# Designing an antibody Fv against a Streptomyces oxidoreductase domain

An arginine stands out from a helix at this site, right beside an aspartate, with glycine-rich and acidic loops completing the surface. The target is an oxidoreductase C-terminal domain-containing protein from Streptomyces, possibly just one domain of it.

Target sequence: MPGNTLTLRGTSGGGDGWSVCRLRGDRLTAVLAVDRPRDLAQARRLITAATPVDPGRIADPDAPLKTAARAAVGEAVGAV

Starting binder: VH: EVQLVESGGGLVQPGGSLRLSCAASGFTFSLHSMNWVRQAPGKGLEWVGFIRSKLYGETTEYSTSVKGRFTISRDNSKNTLYLQMNSLRAEDTAVYYCARAKVDIGFVFWGQGTLVTVSS VL: DIQMTQSPSSLSASVGDRVTITCRASSSLDSVHWYQQKPGKAPKLLIYDTSSLQSGVPSRFSGSGSGTDYTLTISSLQPEDFATYYCQQDSYRPYTFGQGTKLEIK

All structures and outcomes here come from computation, not measurement. Numbering runs sequentially along each chain. Binder residues are marked VH or VL, and unmarked residues belong to the target. Each variant is built on and compared with the reference, the best design so far.

## 1. VH D104Q

Q: After VH D104Q, does the binder hold the target more or less tightly?

A: More tightly, the prediction suggests. In CDR-H3, VH Asp104 hydrogen-bonds to the backbone of Arg38 and Asp39 but sits near Asp39's negative charge. Glutamine keeps those bonds, adds another to Asp39 and rests against Arg36. Relief of repulsion probably helps. This variant becomes the reference.

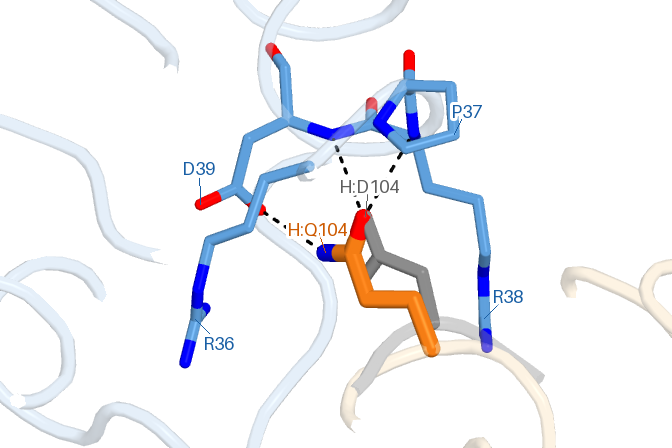
VH D104Q near Arg36, Arg38 and Asp39, with the old side chain gray, the new orange and target residues blue. The close-ups each come from a single predicted structure, whose polar contacts are dashed; some don't hold up in repeat predictions, and the text doesn't count them.

## 2. VL R93Q

Q: If built, would VL R93Q beat the reference?

A: Probably not; it is predicted to fall short. In CDR-L3, VL Arg93 forms a salt bridge with Asp60 and bonds to the Asp62 backbone. Neutral glutamine only grazes Asp62, apparently leaving this acidic loop without a useful partner.

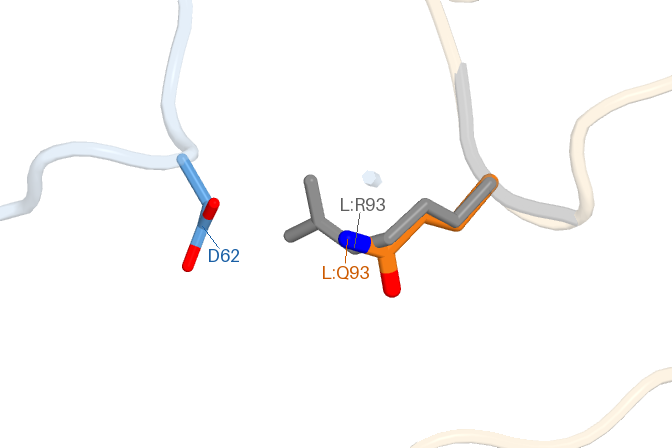
VL R93Q near Asp62, with the old binder overlaid on the new pose.

## 3. VH Y56H/VL S91D

Q: How would binding shift with VH Y56H/VL S91D?

A: It is expected to weaken. In CDR-H2, histidine keeps VH Tyr56's contacts with Gly10 and Pro61 but loses its bond to the Leu8 backbone. VL Asp91, replacing a scarcely engaged serine, pairs with Arg38 and Lys66, while VL Asp30 switches from Arg38 to Lys66. Either change could be responsible.

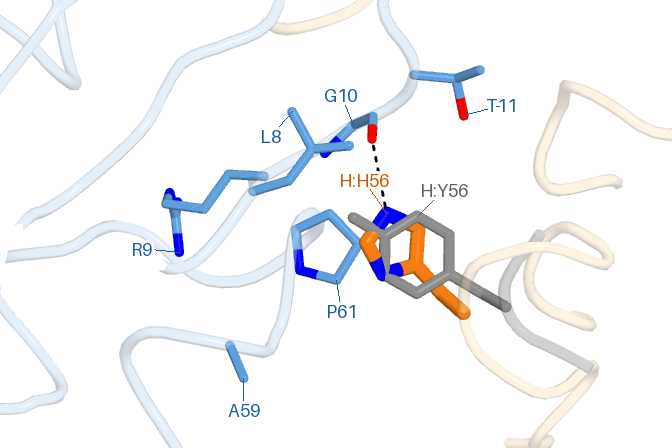
VH Y56H near Leu8, Gly10 and Pro61.

## 4. VH L55A/VL D30Y

Q: Does VH L55A/VL D30Y improve on the reference?

A: No, predicted binding declines. Alanine gives up most of VH Leu55's contact with Thr11. In CDR-L1, tyrosine lies against Lys66 and Thr67, forfeiting VL Asp30's salt bridge to Arg38 and hydrogen bond to Gln42. The pose also shifts, further blurring the cause.

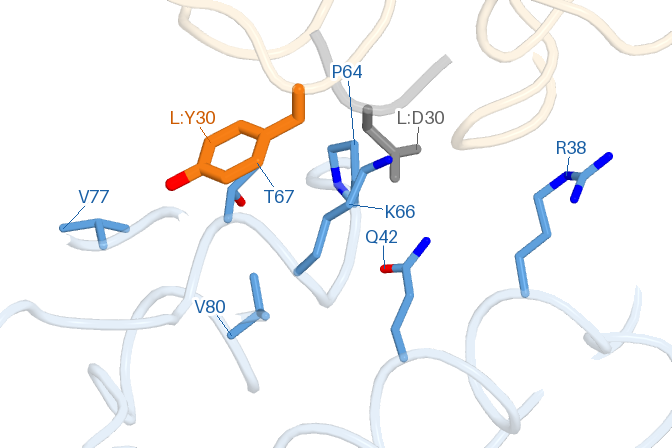
VL D30Y near Arg38, Gln42, Lys66 and Thr67.

## 5. VH H32Q

Q: Is VH H32Q likely to harm binding?

A: No, it is modelled as neutral. Glutamine loses VH His32's packing against Asp16 but preserves the hydrogen bond from CDR-H1 to the Gly14 backbone, which may suffice. The reference keeps histidine.

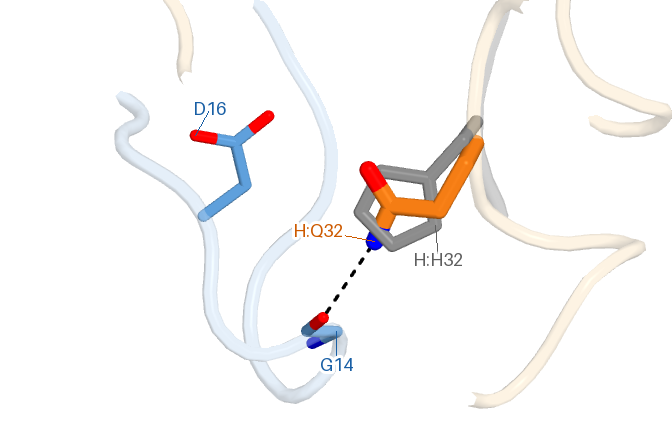
VH H32Q beside Gly14 and Asp16.

## 6. VH K102H/VL S91D

Q: After VH K102H/VL S91D, is binding tighter or looser?

A: Looser, by prediction. VH His102 settles against Asp16, which lysine only brushed. VL Asp91 again pairs with Arg38 and Lys66 as VL Asp30 loses Arg38. The aspartates may compete, though VL S91D is not tested alone.

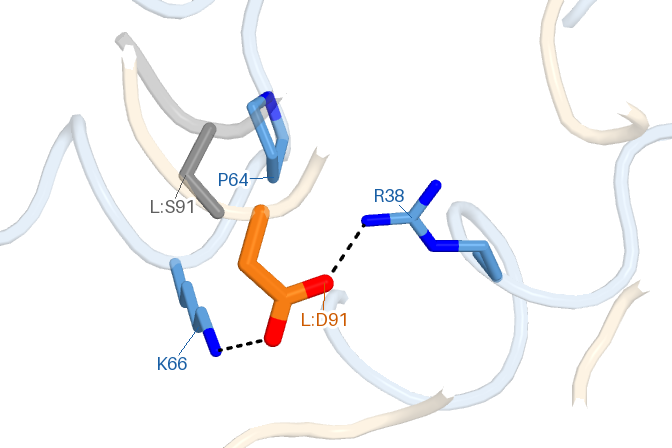
VL S91D near Arg38, Pro64 and Lys66.

## 7. VH Y56L

Q: Would a VH Y56L variant outdo the reference?

A: Probably not; its computed binding is weaker. Leucine contacts Gly10 and Thr11 but gives up tyrosine's backbone hydrogen bonds and its packing with Pro61. This spot seems to suit a long aromatic side chain with a polar tip.

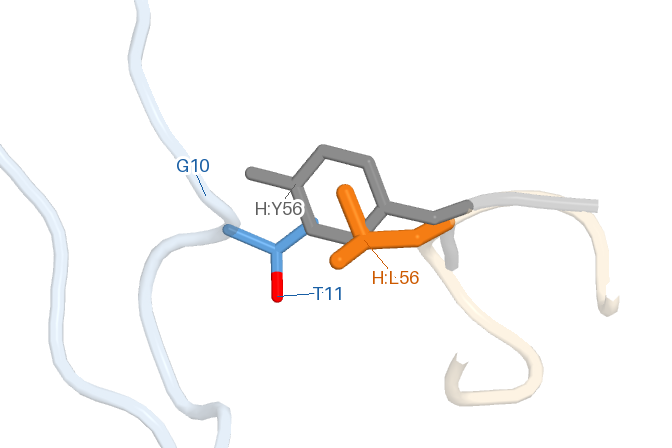
VH Y56L near Gly10 and Thr11, with the old binder overlaid on the new pose.

## 8. VH R100K/VL Y92L

Q: What happens to binding with VH R100K/VL Y92L?

A: It is predicted to weaken. VH Arg100 only skims Asp16, whereas VL Tyr92 rests on Thr67, and neither replacement keeps a lasting contact. Losing the ring's packing is a plausible cost, but the changes are not separated.

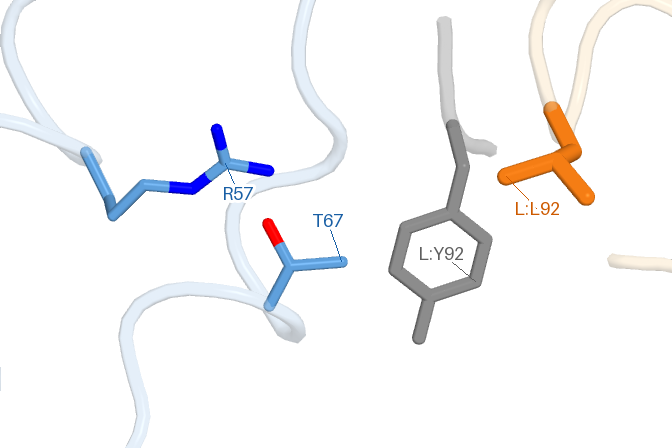
VL Y92L near Arg57 and Thr67.

## 9. VH R100F/VL D30T

Q: Is binding better with VH R100F/VL D30T?

A: No, modelled binding declines. VH Phe100 finds no stable partner. VL Thr30 touches Pro64 and Lys66 but lacks aspartate's links to Arg38 and Gln42, and VL Asp90 loses its Arg38 salt bridge too. Poorer charge pairing may contribute.

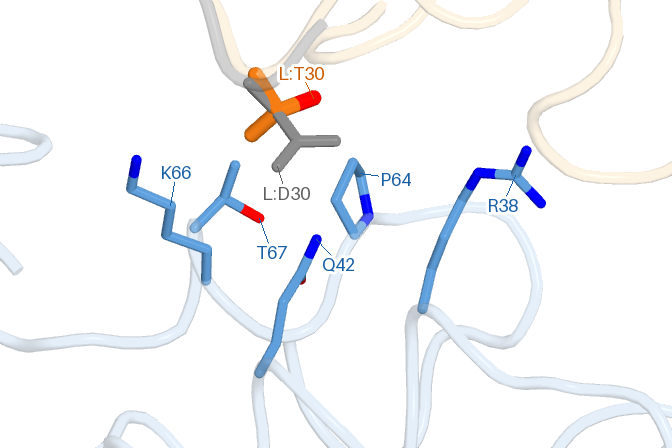
VL D30T near Arg38, Gln42, Pro64 and Lys66.

## 10. VH S33Y

Q: Should VH S33Y be expected to hurt binding?

A: No, the prediction is about even. VH Ser33 has no persistent contact in the reference, while tyrosine packs against and hydrogen-bonds to Asp62. VH Phe50 loses its own contact there, among other rearrangements, so gains and losses may cancel. Serine stays.

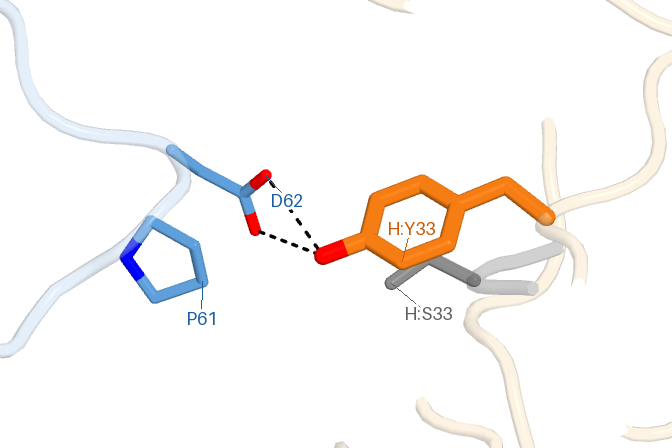
VH S33Y beside Pro61 and Asp62.

## 11. VH L55N

Q: With VH L55N, does the binder grip more or less firmly?

A: More firmly, as modelled. In CDR-H2, VH Leu55 simply leans on Thr11, whereas asparagine hydrogen-bonds to it. A polar partner seems to suit this hydroxyl-bearing loop residue. The change joins VH D104Q in the reference.

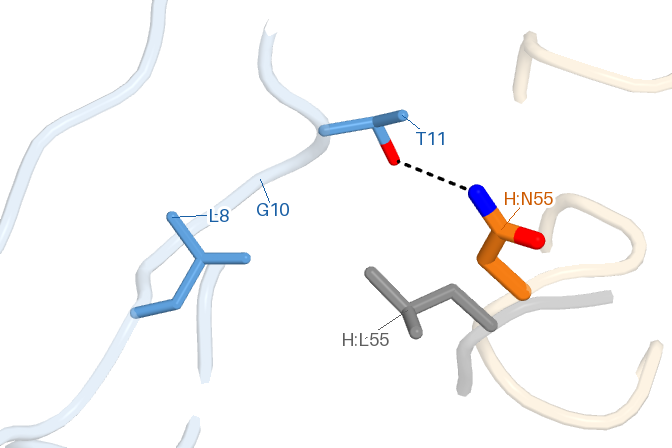
VH L55N near Leu8, Gly10 and Thr11.

## 12. VH V103L/VL S91N

Q: If made, would VH V103L/VL S91N surpass the reference?

A: It is predicted to fall far short. VH Val103 fits against Asp16 and Arg36, and its backbone bonds to Asp16. Leucine hardly engages either, perhaps because its shape fits poorly. VL Asn91 stays marginal, like serine, and the VH Asn55–Thr11 and VL Asp30–Arg38 links vanish. Neither change can be singled out.

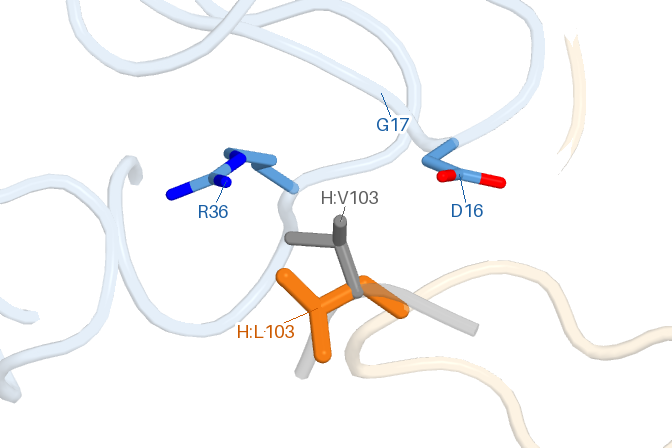
VH V103L near Asp16, Gly17 and Arg36.

## 13. VH Y56M/VL D90Y

Q: How would binding respond to VH Y56M/VL D90Y?

A: It is expected to weaken sharply. Methionine retains Pro61 but loses tyrosine's bond to the Gly10 backbone. VL Tyr90 gives up aspartate's salt bridge with Arg38. Both losses may matter, even though VL Asp49 now pairs with Arg38.

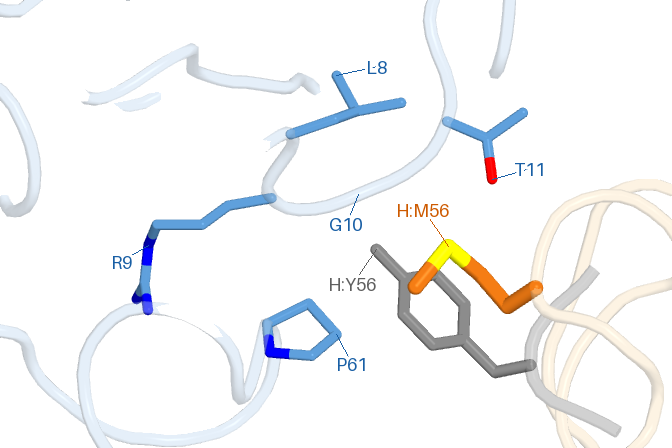
VH Y56M near Gly10 and Pro61.

## 14. VL D90E/S91L

Q: Does VL D90E/S91L bind better than the reference?

A: No, computed binding drops. Glutamate keeps VL Asp90's charge yet loses Arg38, hinting that side-chain length matters. VL Leu91 only brushes Pro64, but its bulk could also disturb the loop.

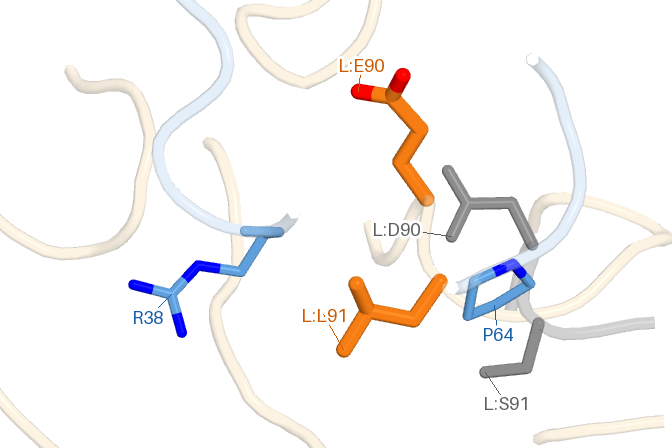
VL D90E/S91L near Arg38 and Pro64.

## 15. VL R93P

Q: Is VL R93P likely to damage binding?

A: Yes, the predicted harm is large. Proline loses VL Arg93's hold on Asp60 and Asp62, and the VL Asp30–Arg38 bridge also disappears. Beyond removing the charge, proline may distort CDR-L3.

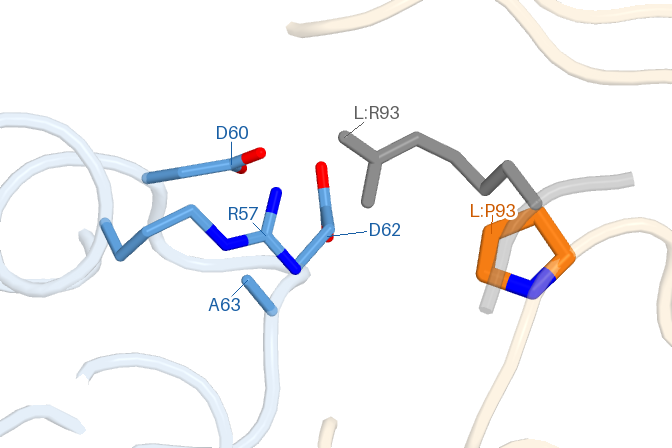
VL R93P near Arg57, Asp60 and Asp62.

## 16. VL D30N

Q: After VL D30N, is binding stronger or weaker?

A: Far weaker, by prediction. Asparagine keeps aspartate's contacts with Gln42 and Pro64 but cannot form its salt bridge with Arg38. VH Gln104 also loses its bond to the Arg38 backbone. With shape nearly conserved, charge looks decisive, and a new VL Asp49–Arg38 bridge does not make up for it.

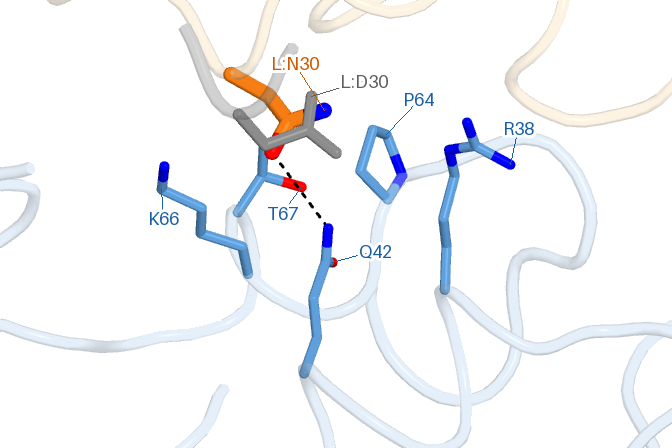
VL D30N near Arg38, Gln42 and Pro64.

## 17. VH Y56N/VL R93K

Q: Would VH Y56N/VL R93K outperform the reference?

A: No, it is expected to trail far behind. The shorter VH Asn56 loses Gly10 and scarcely reaches Pro61. VL Lys93, though positive, reproduces neither arginine's salt bridge to Asp60 nor its bond to Asp62. How the cost divides is unknown.

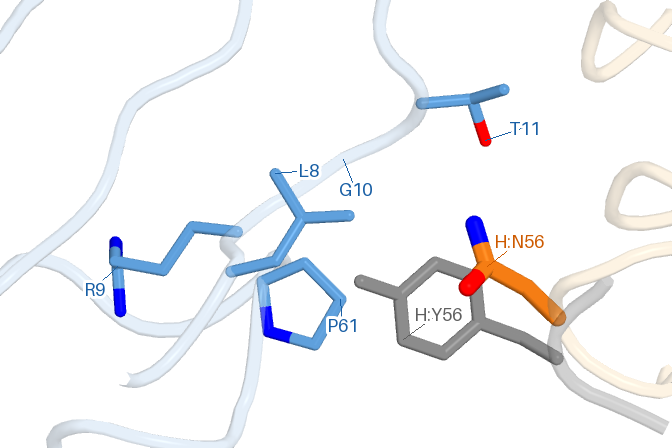
VH Y56N near Gly10 and Pro61.

## 18. VH S53D/VL S91A

Q: How would binding move with VH S53D/VL S91A?

A: It is predicted to strengthen. VH Ser53 has no stable contact, while aspartate hydrogen-bonds to Thr11, taking over from VH Asn55. VL Ala91 nestles against Pro64, which serine only grazed. Either the new polar partner or the small nonpolar contact could explain the gain. Both changes are kept.

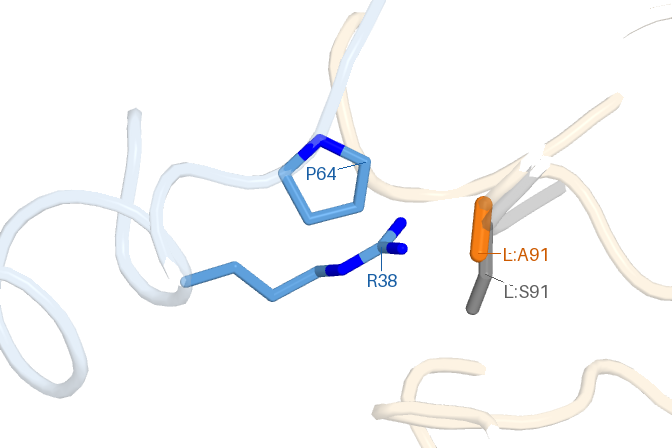
VL S91A near Arg38 and Pro64.

## What this target wants

The best design combines VH S53D/L55N/D104Q with VL S91A. Its interface is confidently modelled, and its predicted binding is far better than the starting binder's.

Final binder: VH: EVQLVESGGGLVQPGGSLRLSCAASGFTFSLHSMNWVRQAPGKGLEWVGFIRDKNYGETTEYSTSVKGRFTISRDNSKNTLYLQMNSLRAEDTAVYYCARAKVQIGFVFWGQGTLVTVSS VL: DIQMTQSPSSLSASVGDRVTITCRASSSLDSVHWYQQKPGKAPKLLIYDTSSLQSGVPSRFSGSGSGTDYTLTISSLQPEDFATYYCQQDAYRPYTFGQGTKLEIK

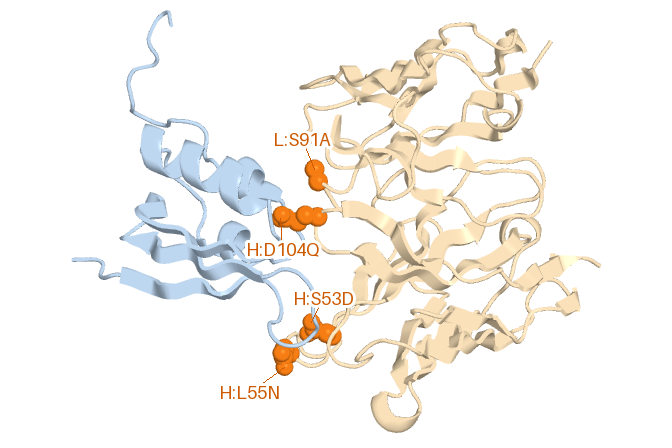
The final complex, with the target pale blue, the binder pale orange and changed side chains as orange spheres.

The predictions favor aspartates at VL 30 and VL 90 to pair with Arg38, and a neutral hydrogen-bonding glutamine at VH 104 beside Asp39. The acidic Asp60–Asp62 loop prefers arginine at VL 93. Gly10 and Pro61 suit tyrosine at VH 56, while Thr11 favors a polar partner at VH 53 or VH 55. Compact VH Val103 and VL Ala91, plus aromatic VL Tyr92, supply packing, although the evidence for these, as for VL Asp90 and VH Asp53, comes only from paired changes.

The predictions argue against placing an acid beside Asp39, neutralizing VL Asp30, or replacing VH Tyr56 or VL Arg93. Larger residues at VL 91 appear only in paired variants that fare worse. Even conservative swaps deserve caution, since keeping a charge does not ensure keeping its salt bridge.